Reading a nanobody interface on a Comamonas thioredoxin family protein

A histidine, able both to hydrogen-bond and to offer a flat ring, sits on a strand of our target, a thioredoxin family protein from Comamonas. The site runs across neighbouring strands, loops and helices to the chain's acidic tail.

Target sequence: MSMGTRPGTTLWQPITDCADLQTRLPSAPTALVLWGGTHCGVCQAIAPRLAAMAAEHFPQLPLLYVDCQATPAACAQYGVFTLPVLRLYVNGHSALEYARAFGVAQVQQEVAAVLARLAALED

Starting nanobody: QVQLVESGGGLVQPRGSLRLSCAASGFTSSLVFMSWYRQAPGKEREMVSTILWFSGTTNYSDSVKGRFTISRDNAKNTVYLHMNSLKPEDTAVYYCNAISKKKNPWGQGTQVTVSS

Computed backbone of the complex, before any changes:
């Protein structure tokens, strides 16, 4: 089953090069990153639900996906040794972290709070 | 200019404890969160713990979960890292980091060494 396009759903952007991740995270005001893998059933189950939630509530939030089997350097470099890991980055710094088991509603609530705080702050 | 000063590092035996402090000066109400990072020789900096300033929500890396506790004192603009059950693998320079909308200063670091 491909991770291809579905109408109205924000897709996870695959990261296939650790250097790309190292460049993109400090440059992005915010980004949501999911570390997973092809043999991670939890990752496969939660990834489309997170994408649907983000498309509805945070349409401008970049969604980045790292396959730890395909790109092991991107996982090792970021200290990811168990799956899944989900992190919200702000200016390349981890603001929220979730590991192994977490709910989409919890993620939605906490991401919304950080983004709301950022929107309320003056430049 | 916001400045961060870490303190509290030192030499400690395995299974020992330390408390690190990070004092912020010049800080404004624009803070989103503060974090502790660490860097062992030959390795990249890694996140240890983060505290959201506005809510007090805390996050920990898996390697320290259950052993380390991040806390804050808003009156002193200070963040603490309470480290328990220390292991040789925790040996590193520990840095604090503060995140606002555009400014992300780092401290100069404090050395923690865990050895028998």
């Amino acid at each position: 089953m491909s991770m291809g396009t579905r109408p109205g759903t924000t897709l996870w952007q695959p990261i296939t090069d650790c250097a790309d991740l190292q460049t993109r995270l400090p440059s992005a005001p915010t980004a949501l990153v999911l570390w997973g893998g092809t043999h991670c059933g939890v990752c496969q189950a939660i990834a489309p639900r997170l994408a649907a939630m983000a498309a509805e509530h945070f349409p401008q939030l970049p969604l980045l996906y790292v396959d730890c089997q395909a790109t092991p350097a991107a996982c090792a470099q970021y200290g990811v040794f168990t799956l899944p890991v989900l992190r919200l980055y702000v200016n390349g710094h981890s603001a929220l972290e979730y590991a192994r088991a977490f709910g989409v509603a919890q993620v939605q609530q906490e991401v919304a709070a950080v983004l709301a705080r950022l929107a309320a702050l003056e430049d | 200019q916001v400045q961060l000063v870490e303190s509290g590092g030192g030499l400690v035996q395995p299974r020992g404890s330390l408390r690190l402090s990070c004092a912020a000066s010049g800080f404004t109400s624009s803070l989103v969160f503060m974090s502790w990072y660490r860097q062992a020789p030959g390795k990249e900096r890694e996140m240890v713990s983060t505290i959201l300033w506005f809510s007090g929500t805390t996050n920990y890396s898996d390697s320290v979960k259950g052993r380390f506790t991040i806390s804050r004192d808003n009156a002193k603009n200070t963040v603490y890292l309470h480290m328990n059950s220390l292991k040789p693998e925790d040996t590193a320079v520990y840095y604090c980091n503060a995140i606002s909308k555009k400014k992300n200063p780092w401290g100069q670091g404090t050395q923690v060494t865990v050895s028998s």

Every structure here comes from a model, and every binding effect is a prediction scored from it, not a measurement. Residues are numbered sequentially along each chain, without an antibody scheme. Each round changes the nanobody and is compared with the baseline, the best design so far.

1. In the binder's CDR1 loop, Ser29 hydrogen-bonds through its backbone to target Arg117, while Leu52 in CDR2 rests against target Val114. What do p.Ser29Lys and p.Leu52Lys do? Prediction: a large loss, with no dependable bound arrangement. Positive charge may suit neither an arginine neighbour nor a hydrophobic one.

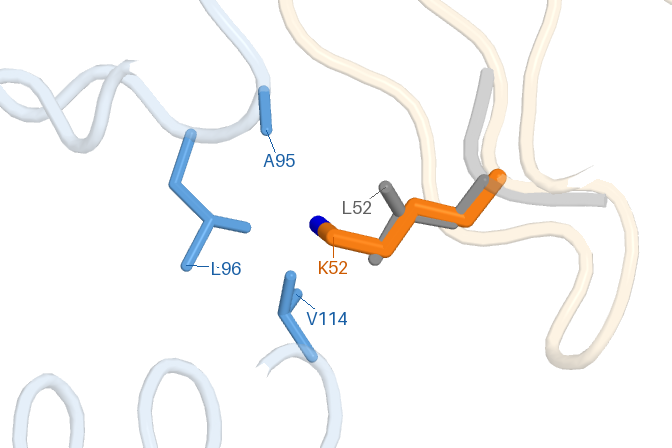
The p.Leu52Lys change near target Ala95, Leu96 and Val114, with the old side chain gray, the new one orange and target residues blue. These views use one predicted model apiece and draw its polar contacts as dashes; a bond that most other predictions lack is treated as absent in the text.

2. Binder Leu52 covers target Val114, and Ser100 in CDR3 grazes target Asn91. How does p.Leu52Ala with p.Ser100Trp fare? Prediction: it comes out far behind, and its placement is uncertain. Alanine may leave a hydrophobic gap, or tryptophan may crowd the loop.

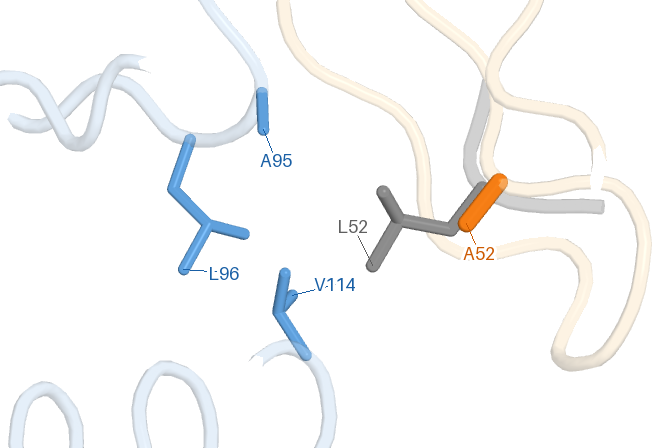
The p.Leu52Ala change near target Ala95, Leu96 and Val114.

3. Binder Leu31 in CDR1 makes a backbone hydrogen bond to target Arg117, and Ile99 in CDR3 lies against target Val90 and His93. What follows from p.Leu31Gln and p.Ile99Ser? Prediction: the modelled interaction gets much weaker, and no reliable complex emerges. Serine plausibly covers Val90 poorly, though glutamine could also contribute.

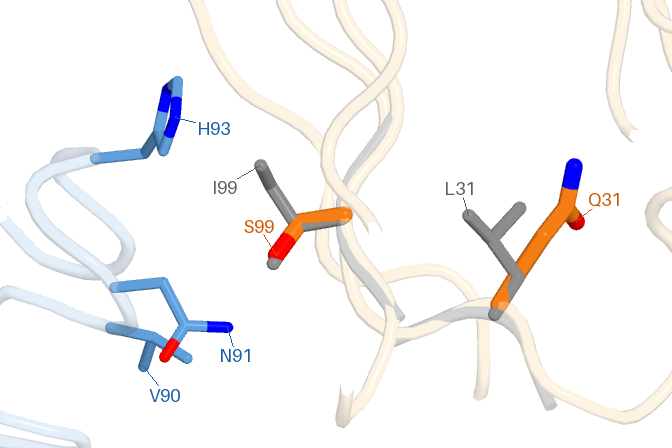
The p.Ile99Ser and p.Leu31Gln changes, with target Val90, Asn91 and His93.

4. Near Leu31 and its bond to target Arg117, binder Phe33 in CDR1 spans target Val90, His93, Ser94 and Ala95. What about p.Leu31Trp with p.Phe33Ser? Prediction: a loss. Trp31 keeps the backbone bond, but Ser33 makes no lasting contact, and binder Thr50 and Asn59 lose bonds to the target strand. The missing ring is the likelier cause.

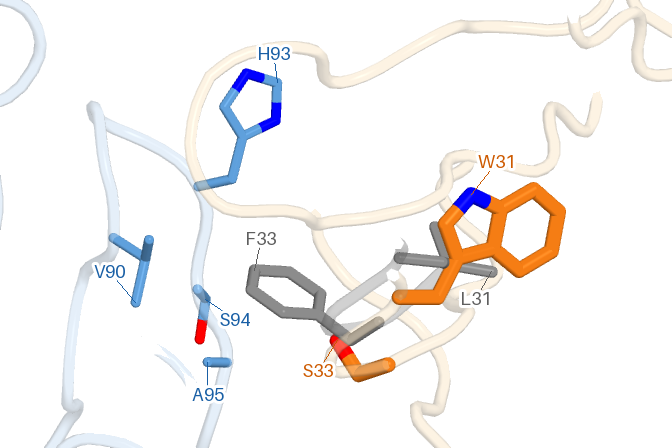
The p.Phe33Ser and p.Leu31Trp changes, with target Val90, His93, Ser94 and Ala95.

5. Binder Val32 in CDR1 meets target Arg117 and Leu118, and Phe54 in CDR2 meets Ala113, Val114 and Arg117 on the same helix. Where do p.Val32Tyr and p.Phe54Asp lead? Prediction: the pair falls far behind, without a trustworthy binding geometry. Tyrosine may be too bulky, or aspartate too polar for this patch.

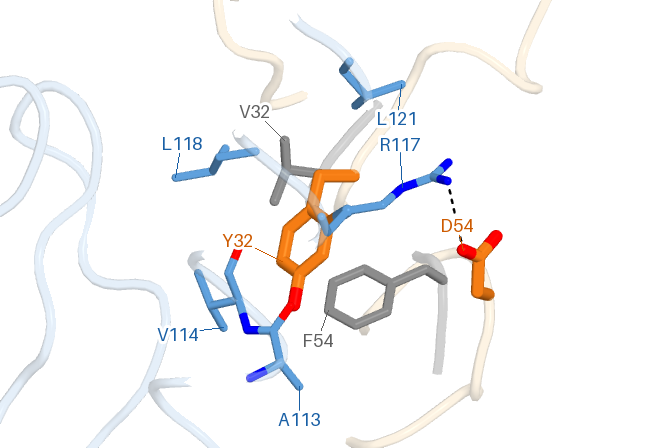
The p.Val32Tyr and p.Phe54Asp changes, with target Ala113, Val114, Arg117, Leu118 and Leu121.

6. Binder Ile99 touches target Val90 and His93. Lys101, also in CDR3, hydrogen-bonds to target Asn91 and the backbones of Leu118 and Leu121, and forms a salt bridge with Asp123. What happens with p.Ile99Tyr and p.Lys101Phe? Prediction: a large loss, leaving the docking unresolved. Phenylalanine cannot replace lysine's charge, and tyrosine may add crowding.

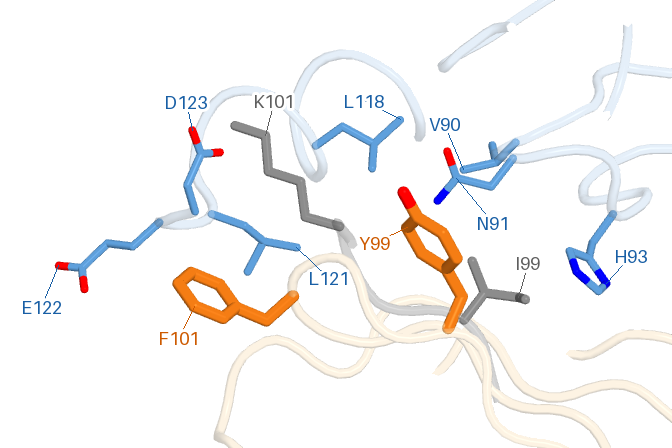
The p.Lys101Phe and p.Ile99Tyr changes, with target Val90, His93, Leu118, Leu121 and Asp123.

7. Binder Ser30 in CDR1 brushes target Arg117 and Leu121, while Phe54 lies across target Ala113, Val114 and Arg117. How do p.Ser30Arg and p.Phe54Pro compare? Prediction: they come out ahead and become the baseline. Arg30 hydrogen-bonds to the backbone of target Glu122, and Pro54 retains only the Arg117 contact. The added bond or a stiffer CDR2 could be responsible.

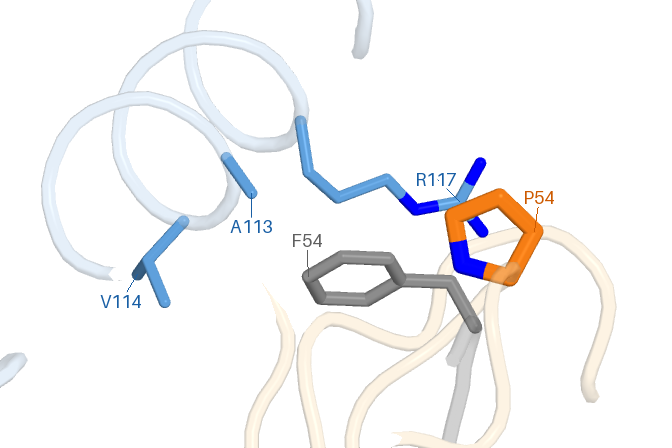
The p.Phe54Pro change near target Ala113, Val114 and Arg117.

8. Binder Asn59 in CDR2 touches target Leu96 and Glu97, hydrogen-bonding to the latter's backbone, and Ser100 now bonds through its own backbone to target Asn91. What do p.Asn59Asp and p.Ser100Asp bring? Prediction: a much weaker modelled interaction, with no convincing fit. Asp59 would lose asparagine's side-chain hydrogen-bond donor and put negative charge near Glu97, although Asp100 may matter too.

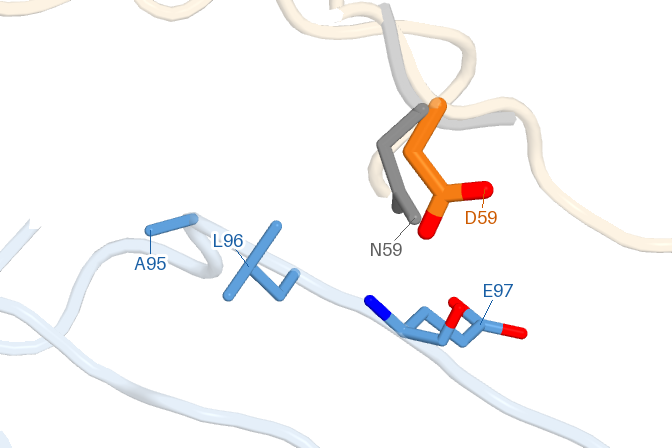
The p.Asn59Asp change near target Ala95, Leu96 and Glu97.

9. Binder Arg30 bonds to the backbone of target Glu122, while Asn104 in CDR3 bonds to target Asn91 and touches His93. What is the effect of p.Arg30Asp with p.Asn104Ser? Prediction: a gain, and both join the baseline. Each new residue only skims the target, while binder Leu52 picks up target Leu96 and Thr57 picks up Glu110. With hydrogen bonds lost, the contacts do not readily explain the gain.

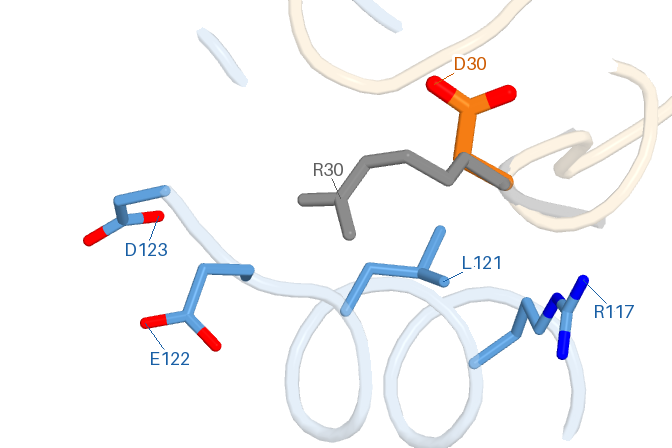
The p.Arg30Asp change near target Arg117, Leu121, Glu122 and Asp123.

10. Binder Phe33 still spans target Val90, His93, Ser94 and Ala95. What does p.Phe33Ala do alone? Prediction: it comes out behind. Ala33 has no persistent partner, and new contacts from binder Glu44 and Ile99 do not compensate. This isolated change suggests that the ring's broad coverage matters.

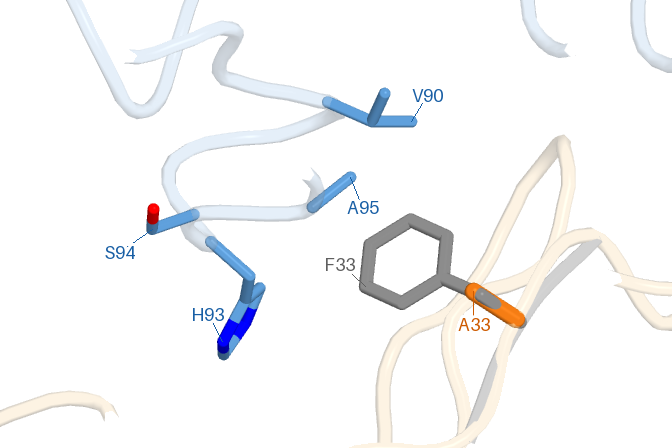
The p.Phe33Ala change near target Val90, His93, Ser94 and Ala95.

11. Binder Thr57 in CDR2 leans on target Glu110, and Ser104 just reaches target His93. What comes of p.Thr57Ile and p.Ser104Leu? Prediction: essentially a tie, so the baseline stays. Ile57 keeps the Glu110 contact, while Leu104 finds no regular partner. Extra hydrophobicity seems to buy little at these positions, unless the two effects cancel.

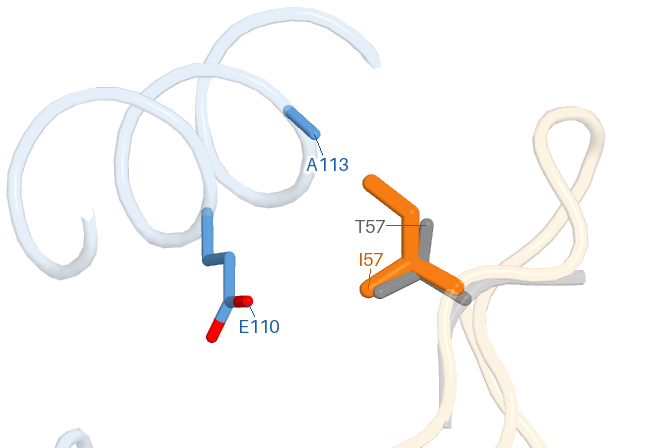
The p.Thr57Ile change near target Glu110 and Ala113.

12. Binder Lys101 lies along target Leu118 and Leu121, bonds to their backbones and pairs with Asp123. How does p.Lys101Phe fare by itself? Prediction: a large loss, with no well-defined complex. This change suffices without the tyrosine of round 6. Lysine probably suits the spot because its hydrocarbon stem meets the leucines while its charged tip satisfies backbone carbonyls and the acidic tail.

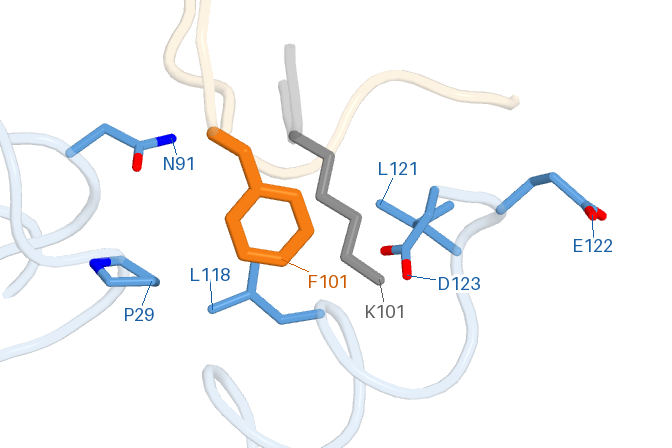
The p.Lys101Phe change near target Asn91, Leu118, Leu121, Glu122 and Asp123.

13. Binder Leu31 bonds to target Arg117, and Phe33 covers target Val90 and His93 through Ala95. What do p.Leu31Ile and p.Phe33Pro produce? Prediction: the modelled interaction weakens greatly. Ile31 keeps the backbone bond, but Pro33 touches Arg117 instead of the strand, and binder Ser29 and Val32 lose their helix contacts. Proline may both remove the ring's coverage and distort CDR1.

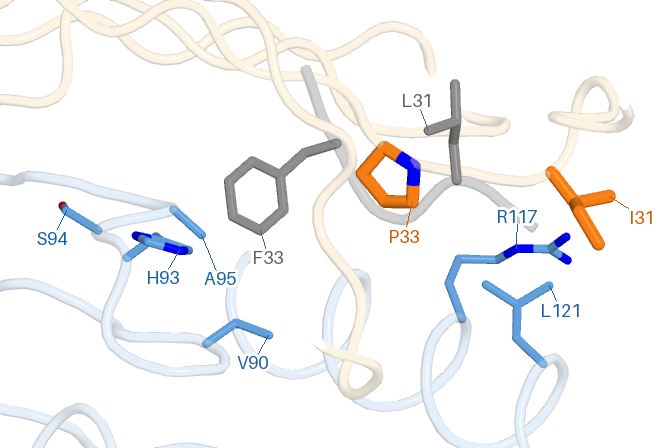
The p.Phe33Pro and p.Leu31Ile changes, with target Val90, His93, Ser94, Ala95 and Arg117.

14. In CDR2, binder Thr50 touches target Ala95 and bonds to its backbone, while Pro54 meets target Arg117. Where do p.Thr50Ile and p.Pro54Asn land? Prediction: far behind, with no credible placement. Isoleucine lacks threonine's hydroxyl and takes more room, while asparagine gives up proline's rigidity, so either could be the cause.

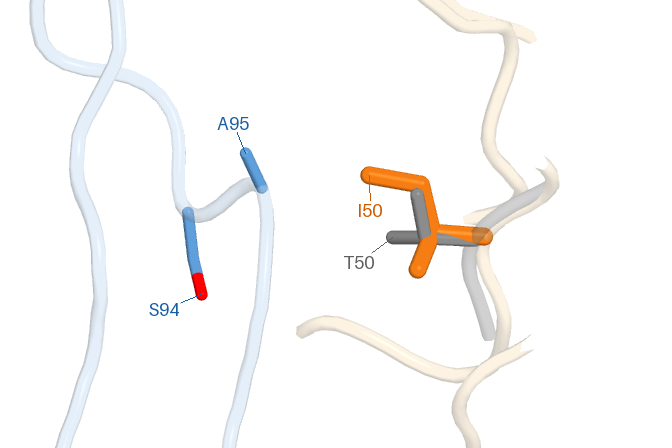
The p.Thr50Ile change near target Ser94 and Ala95.

15. Binder Ile99 now touches only target His93. What does removing one carbon with p.Ile99Val do? Prediction: a gain, and valine enters the baseline. Val99 contacts both target Val90 and His93. A compact hydrophobic residue apparently fits best, consistent with the losses that accompanied polar serine and bulky tyrosine.

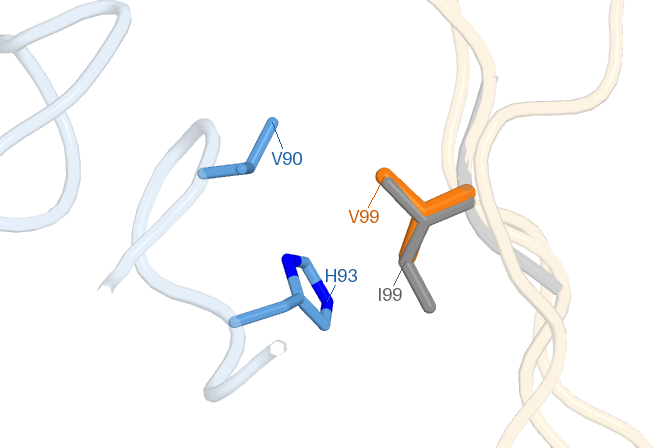
The p.Ile99Val change near target Val90 and His93.

16. With Val99 in place, binder Leu31 still bonds to target Arg117, and Phe33 still covers target Val90 and His93 through Ala95. How do p.Leu31Ile and p.Phe33Pro fare here? Prediction: a large loss again. Pro33 shifts to Arg117, Ile31 scarcely reaches it, and binder Ser29 and Val32 lose their hold on it. A new salt bridge from binder Lys101 to target Glu122 evidently cannot offset the rearranged CDR1.

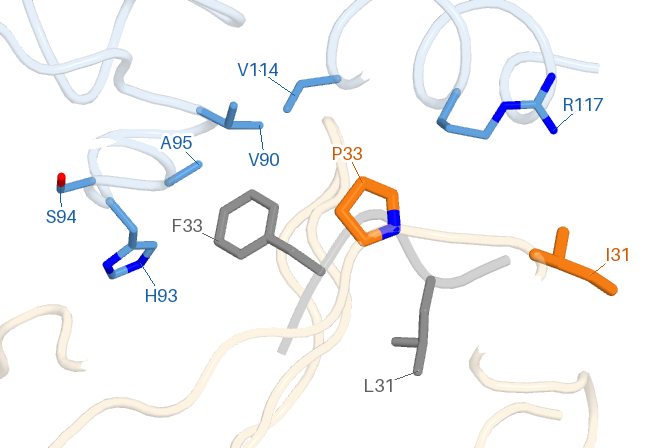
The p.Phe33Pro and p.Leu31Ile changes, with target Val90, His93, Ala95, Val114 and Arg117.

The best design is the baseline from round 15, carrying p.Ser30Asp, p.Phe54Pro, p.Ile99Val and p.Asn104Ser. It comes out far ahead of the start in the prediction, with a confidently modelled interface.

Final nanobody: QVQLVESGGGLVQPRGSLRLSCAASGFTSDLVFMSWYRQAPGKEREMVSTILWPSGTTNYSDSVKGRFTISRDNAKNTVYLHMNSLKPEDTAVYYCNAVSKKKSPWGQGTQVTVSS

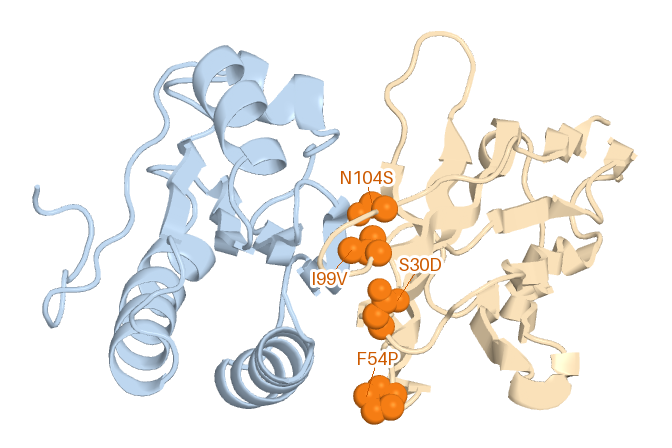
The final complex, with the target pale blue, the binder pale orange and side chains that differ from the start as orange spheres.

So what does this target want? Single changes give the clearest evidence: the predictions favor phenylalanine at binder position 33 across the His93 strand, compact valine at 99 against target Val90 and His93, and lysine at 101 reaching target Asp123.

Paired changes more tentatively favor keeping binder Val32, Leu52 and Pro54 against the target helix, and Thr50 and Asn59 along the strand. The backbones of binder residues 29 and 31 hold target Arg117, while positions 30, 57 and 104 appear more permissive. The predictions argue against shrinking binder residue 33 or trading the charge at 101 for a ring and, less certainly, against charge at 52 or acid at 59.